# Reshaping a helical minibinder against CheW

The target is the chemotaxis protein CheW from Polyangiaceae: MRVFVEPESSPGGGLSAEENELLRLRAARYALAAEEQATDITDAVIFRRGQAKYAMPLVALREVRPLRSFCRIPCASPSVPGILHFRGEILSLHDLAAFMEPAIDAADPAWVIVVEHQGERIGLAADEVLDVERHSAKSVQSLPITFGDRGAICDGLLADGTVLLSAPRMFHADAFFSAF

The starting design is a three-helix minibinder of 63 residues: MKEKYKEYFERIFGKLDDEEKFDELEENLKEYAKEFGDPDEFFEGVLEYLKELKEELEKKKKQ

Computed backbone of the complex, before any changes:
């Protein structure tokens, strides 16, 4: 499994090289441990957006970097506030708080987490990137009924209530993906 | 613009049918592109893609 956490080279304005390297080292250590153990053990990046914590499996993670700015899409769905430039490509920027917690006014996000599935990539807005944690597929709890259609992008809940996201489900969920 | 990007942008923007919103998006993209210094070929390509999409929308309205 490959996880790329690229340091920002911008002087005085970006994530420190030390912070980027720490994230990369933690992701690499967890990926190695998963290969040595049962295949039902999964590593995921843990991040916060709005009032909730989310987990994205490392197999889908391509990069974590500071979100500086993005191009706003006028009158778009709040869950797709804009697009951003990333390594010569344009990615849609998606806001989990707007999708999962539409009644809550979330703060401006500070991070973008680049996720890929089957060659397509998007950015997920995040307030804080916390850690890389391991979980067993057996430990994943069913979603509460109250998730409704929001559960279309999730595989379940971790023991502490962290929302486990599914990249395959996310990329096939039109309500999450489309800006209009 | 490659066909892959056309399908991706159609999925994101495909129900955008308001010429004023196309103009606003184009202006937002121009402002955003200024943050990267010299415009690179990529931003010029995306602006051209947006112009093509707007022209396709105008053709559909005249049919």
């Amino acid at each position: 499994m490959r996880v790329f956490v690229e340091p920002e080279s911008s002087p005085g304005g970006g994530l420190s090289a030390e912070e980027n390297e720490l994230l990369r080292l933690r992701a690499a250590r967890y990926a190695l441990a998963a290969e040595e153990q049962a295949t039902d053990i999964t590593d995921a990046v843990i991040f916060r957006r709005g009032q909730a914590k989310y987990a994205m499996p490392l197999v889908a993670l391509r990069e974590v970097r500071p979100l500086r700015s993005f191009c706003r899409i006028p009158c778009a769905s709040p869950s797709v506030p804009g697009i951003l430039h990333f390594r010569g490509e344009i990615l849609s920027l998606h806001d989990l708080a707007a999708f999962m917690e539409p009644a809550i006014d979330a703060a401006d996000p500070a991070w973008v987490i680049v996720v890929e599935h089957q060659g397509e990539r998007i950015g997920l807005a995040a307030d804080e990137v916390l850690d890389v944690e391991r979980h067993s597929a057996k430990s994943v709890q069913s979603l509460p009924i109250t998730f409704g259609d929001r559960g279309a992008i999730c595989d379940g809940l971790l023991a502490d209530g962290t929302v486990l996201l599914s990249a395959p489900r996310m990329f096939h969920a039109d309500a999450f993906f489309s800006a209009f | 613009m490659k066909e892959k990007y056309k399908e991706y942008f159609e999925r994101i923007f495909g129900k955008l049918d308001d010429e004023e919103k196309f103009d606003e998006l184009e202006e937002n993209l121009k402002e955003y592109a200024k943050e990267f210094g010299d415009p690179d070929e990529f931003f010029e390509g995306v602006l051209e893609y947006l112009k093509e999409l707007k022209e396709e929308l105008e053709k559909k309205k005249k049919q």

The binder covers the target's strand residues Ile83 to His85 and Glu89 to Ser92. On one side lies a loop running from Ser69 past Pro74, and on the other a helical stretch carrying Phe171, Asp174 and Phe177. Every structure and binding outcome here is computed, not measured.

## The first helix

Consider binder arginine 11 to methionine. Relative to the starting design, predicted affinity is neither raised nor lowered. The arginine forms salt bridges with target Glu120 and Asp174, hydrogen-bonds to the Phe171 backbone and rests on Phe177; methionine only grazes Phe177. A new salt bridge from binder Lys4 to target Glu89 may compensate. The arginine stays.

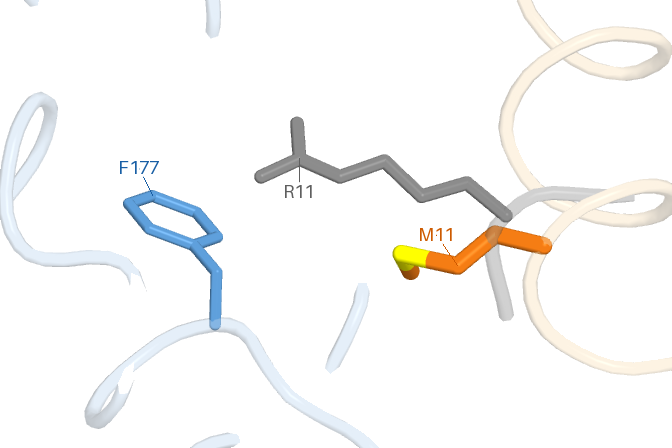
Arginine 11 to methionine beside target Phe177, with the old side chain gray, the new one orange and the target blue. Only one of the repeated predictions is pictured each time, with dashes for its possible hydrogen bonds; only those that persist from model to model count as bonds in the text.

Under glutamate 10 to arginine, predicted affinity does not move. Neither side chain holds a steady contact with CheW, which probably explains why reversing the charge matters so little. The starting design remains the best design so far.

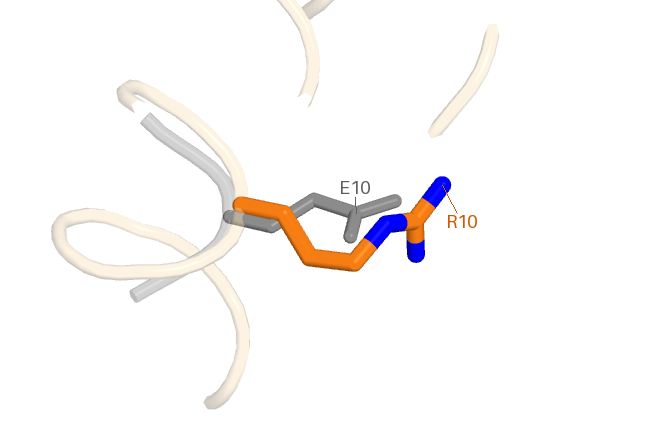
Glutamate 10 to arginine, with no target residue near enough to draw.

## Around the target's His85 and Ile90

Tyrosine 32 to valine appears detrimental to predicted binding and is dropped. On the binder's second helix, the tyrosine lies against target Ser69, Phe70, Cys71, Leu84 and His85, and hydrogen-bonds to the His85 backbone. With valine, no reliable pose emerges; presumably it is too short to span this pocket.

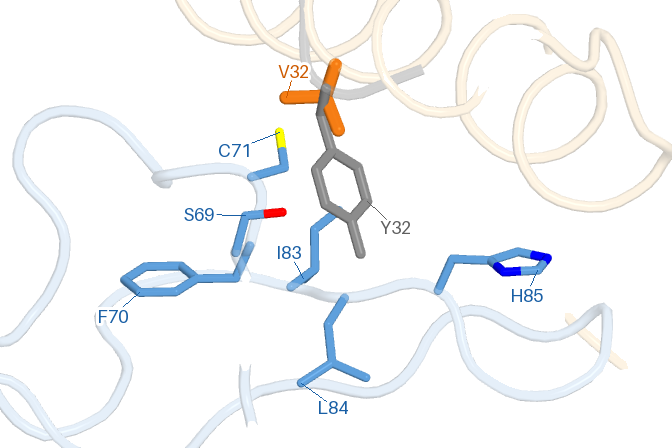
Tyrosine 32 to valine, overlaid on the earlier pose, with target Ser69 to Cys71 and Ile83 to His85.

Honestly, the mutant combining aspartate 38 to glutamate with phenylalanine 42 to glutamate looks like an improvement in the model. Loop position 38 makes no lasting contact either way. On the third helix, Phe42 covers target His85 and Gly88 to Ile90, whereas Glu42 touches only Ile90. However, binder Asp40 now hydrogen-bonds to His85 and binder Phe43 reaches Ile90, so removing the ring may let its neighbours settle. Neither change can be credited alone, and both are carried forward.

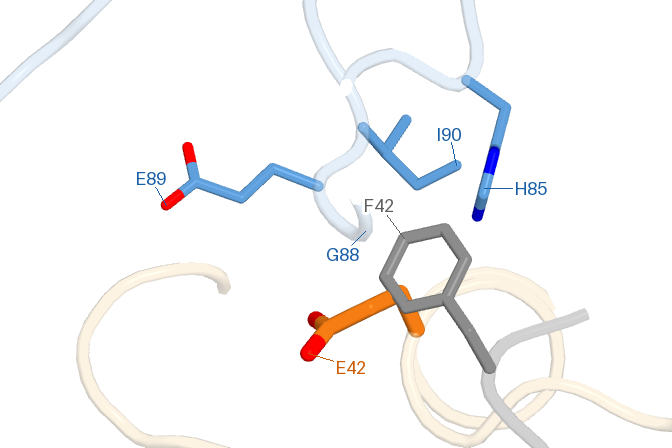
Phenylalanine 42 to glutamate, with target His85, Gly88, Glu89 and Ile90.

Consider tyrosine 5 to lysine, on the first helix. Against the best design so far, predicted affinity is raised. The tyrosine merely brushes target Glu89, while lysine forms a salt bridge with it and hydrogen-bonds to the Ile90 backbone. A flexible, positive side chain seems well matched to this acidic strand edge. Binder Lys4 also picks up target Gln118 and Glu120. Lys5 is kept.

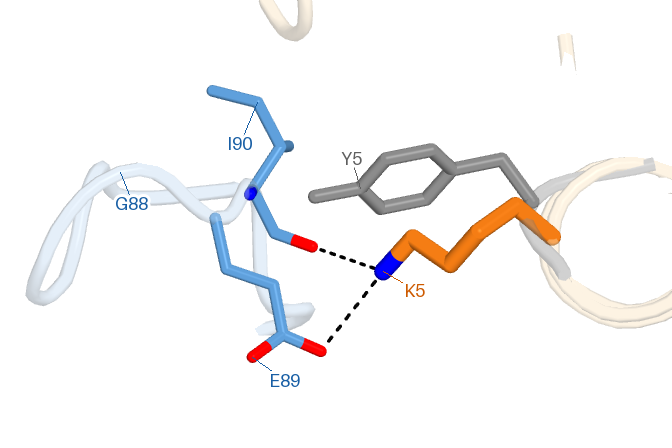
Tyrosine 5 to lysine, with target Gly88, Glu89 and Ile90.

Under glutamate 42 to aspartate, predicted affinity moves downward. In the Lys5 design, Glu42 lies along target Gly88 to Ile90 and hydrogen-bonds to the Ile90 backbone. Aspartate keeps that bond but loses Gly88, and binder Lys4 leaves target Glu120. The charge is the same, so reach may be the difference. Glutamate stays.

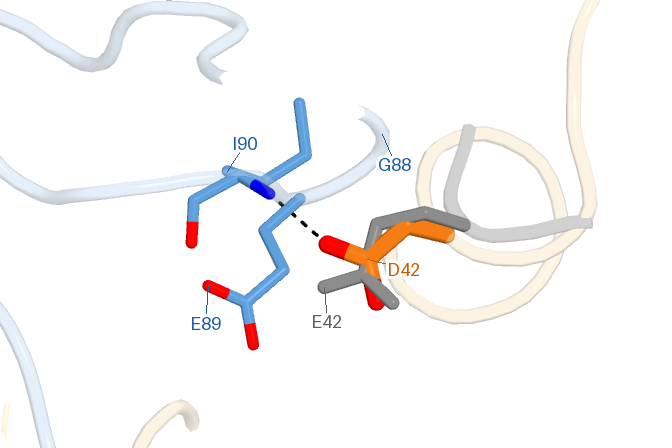
Glutamate 42 to aspartate, with target Gly88, Glu89 and Ile90.

## The binder's loops and helix faces

Phenylalanine 9 to leucine with leucine 16 to methionine appears inconsequential for predicted binding. Leu9 gives up the ring's contact with target Ile90, while Met16, in the first loop, sits on target Phe180 as leucine does. The Lys5 salt bridge also disappears, and the contacts do not explain why these losses cost so little. The pair is not adopted.

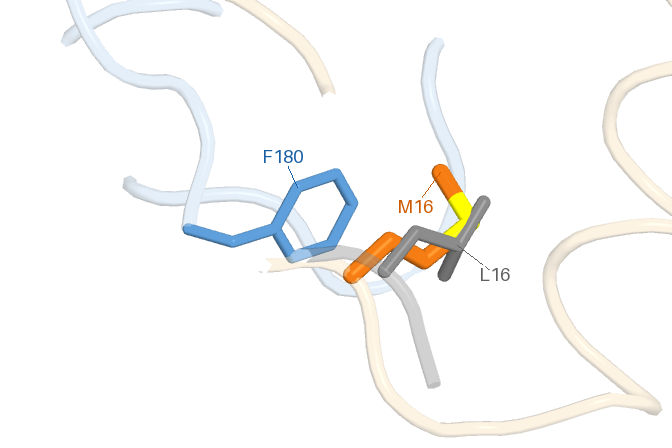
Leucine 16 to methionine, with target Phe180.

Honestly, the mutant with arginine 11 to alanine, leucine 16 to aspartate and aspartate 40 to glycine looks like a large step backward in the prediction. No dependable pose is found. The changes remove Arg11's grip on the target's helical stretch, put a charge where leucine meets Phe180, and delete Asp40's bond to His85. Any of these could contribute, and none is kept.

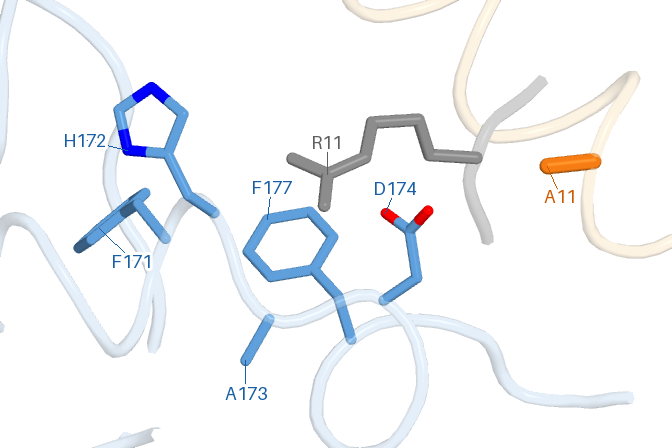
Arginine 11 to alanine, overlaid on the earlier pose, with target Phe171 to Asp174 and Phe177.

Consider tyrosine 49 to leucine, on the third helix. Predicted affinity is sharply lowered. The tyrosine has no steady target contact, whereas leucine reaches Ile83, His85 and Ile90. But the pose shifts, and binder Lys4, Tyr8 and Arg11 all lose hydrogen bonds to the target backbone. Tyr49, which is retained, may support the bundle in a shape that lets the first helix dock.

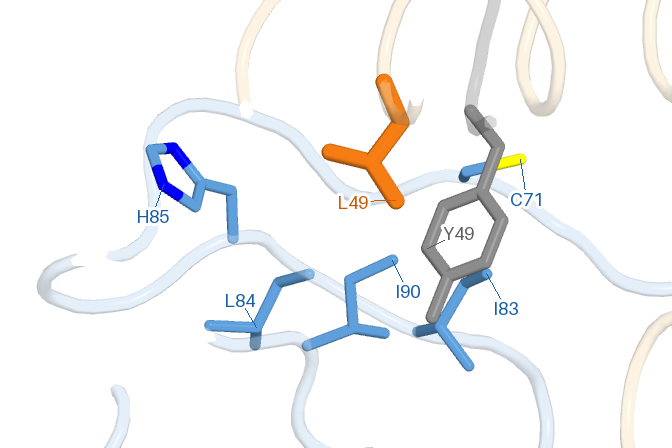
Tyrosine 49 to leucine, with the old binder overlaid on the new pose, beside target Cys71, Ile83 to His85 and Ile90.

Under glutamate 24 to threonine, tyrosine 32 to asparagine and aspartate 40 to leucine, predicted affinity moves steeply downward. Thr24 still touches target Pro74, but Asn32 keeps only Cys71 from the tyrosine's pocket, and Leu40 cannot hydrogen-bond to His85. Losing both holds on His85 is a plausible cause, consistent with the valine 32 result. The mutant is set aside.

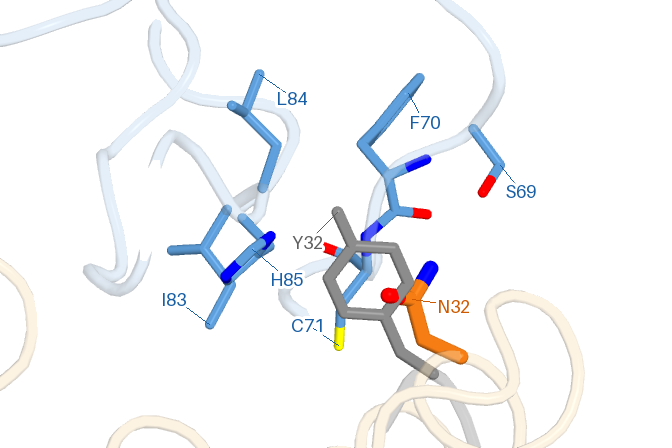
Tyrosine 32 to asparagine, with target Ser69 to Cys71 and Ile83 to His85.

Arginine 11 to valine with aspartate 40 to asparagine appears strongly detrimental to predicted binding and is discarded. Valine keeps Phe177 but loses the polar links to target Phe171, Asp174 and Ser178, while Asn40 still bonds to His85. Since methionine is tolerated at 11 in the starting design, lost charge there is an incomplete explanation. Valine's short, branched shape, unfavorable in a helix, or the neutralization of position 40 may matter.

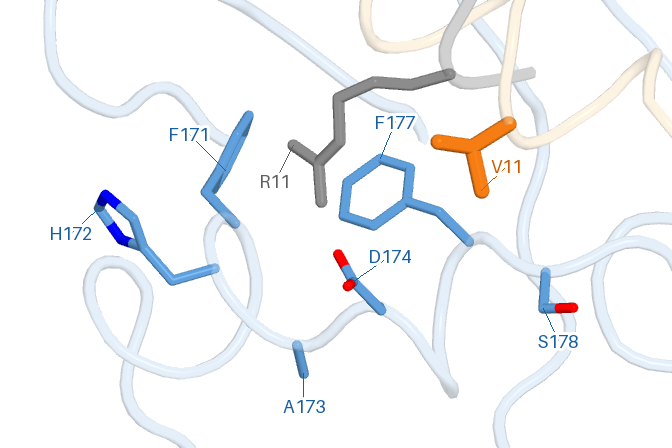
Arginine 11 to valine, with target Phe171 to Asp174, Phe177 and Ser178.

Honestly, the mutant with phenylalanine 9 to leucine, glutamate 10 to arginine and lysine 15 to serine looks like a predicted improvement. Leu9 loses target Ile90, Arg10 makes no steady contact, and loop position 15 trades target Phe180 for a light touch on Ala76 and Ser77. The contacts do not account for the gain. The first two changes appeared earlier in neutral mutants, which hints at the serine without isolating it. All three are carried forward.

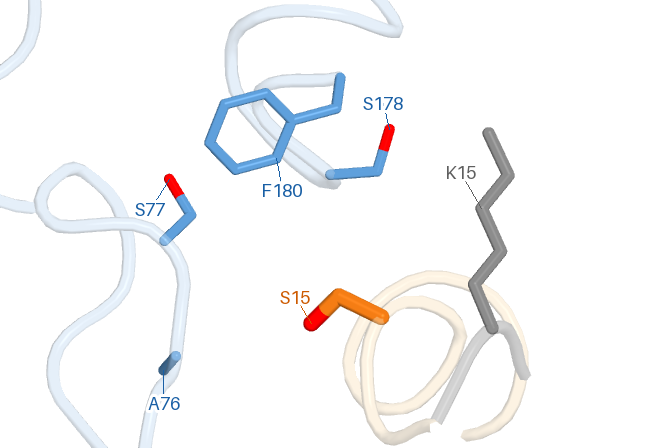
Lysine 15 to serine, with target Ala76, Ser77, Ser178 and Phe180.

## The target's Ser92 and Cys71 loop

Consider tyrosine 8 to methionine with leucine 16 to methionine. Predicted affinity is lowered, and neither change is kept. Tyr8 hydrogen-bonds to both the side chain and backbone of target Ser92 and leans on Ile122; methionine contacts only Phe177. Position 16 moves from skimming Ile73 and Pro74 to resting on Phe180. Met16 was tolerated in an earlier pair, so the missing tyrosine hydroxyl is the likelier cause.

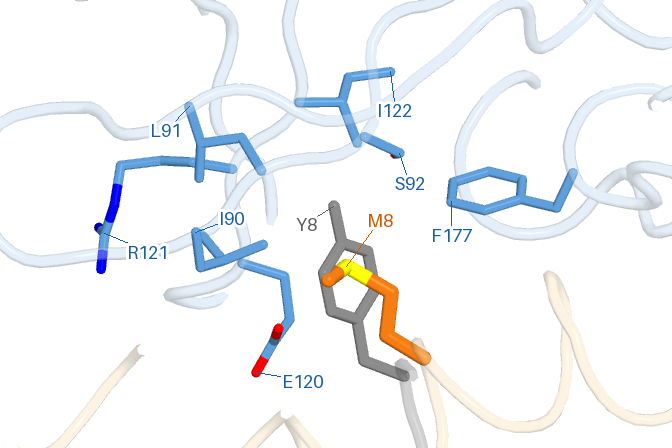
Tyrosine 8 to methionine, with target Ile90 to Ser92, Glu120 to Ile122 and Phe177.

Under leucine 25 to isoleucine, leucine 29 to phenylalanine and tyrosine 32 to tryptophan, predicted affinity moves far downward. Ile25 swaps target Pro74 for Cys75, and Phe29 adds Ile83 and Ile90. Trp32 occupies the pocket and bonds to Ser69, but loses the bond to the His85 backbone, and binder Asp40 releases His85 too. Two larger rings may crowd this surface. The mutant is dropped.

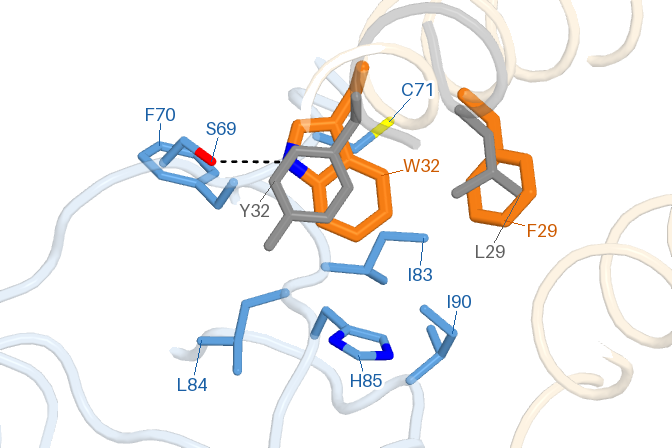
Tyrosine 32 to tryptophan and leucine 29 to phenylalanine, with target Ser69 to Cys71, Ile83 to His85 and Ile90.

Leucine 25 to methionine appears inconsequential for predicted binding. Both side chains lie on target Ile73 and Pro74, suggesting that either hydrophobic shape serves. A new hydrogen bond from binder Ser15 to the Pro74 backbone brings no clear benefit, and leucine stays.

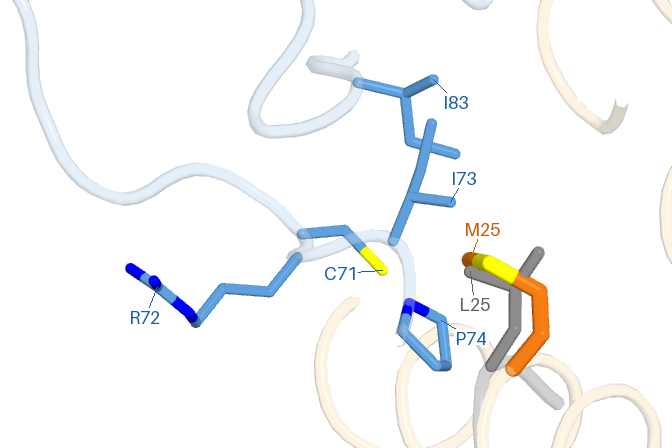
Leucine 25 to methionine, with target Cys71 to Pro74 and Ile83.

## What CheW wants from a binder

The best design overall carries Lys5, Leu9, Arg10, Ser15, Glu38 and Glu42: MKEKKKEYLRRIFGSLDDEEKFDELEENLKEYAKEFGEPDEEFEGVLEYLKELKEELEKKKKQ

Its interface is confidently modelled, and it is predicted to bind far better than the starting design.

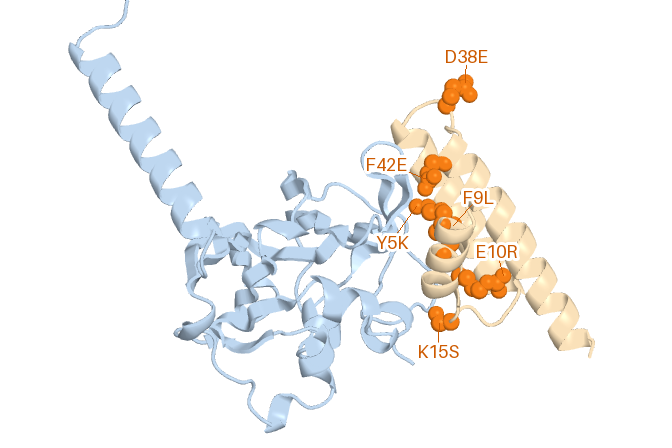
The final complex, with the target pale blue, the binder pale orange and side chains that differ from the start as orange spheres.

The predictions favor two binder tyrosines that combine packing with hydrogen bonding: Tyr32 at the target's Cys71–His85 pocket and Tyr8 at Ser92. Along the target's Glu89–Ile90 edge, they favor lysine at 5 and glutamate over aspartate at 42, with binder Asp40 holding His85 nearby. Position 11 seems to suit a long side chain reaching target Phe177, and position 25 a leucine or methionine against Ile73 and Pro74.

The models argue against shrinking position 32, adding bulk at 29 and 32 together, or replacing Tyr49 with leucine. Extra hydrophobic contact is a poor predicted bargain when it costs hydrogen bonds to CheW's backbone.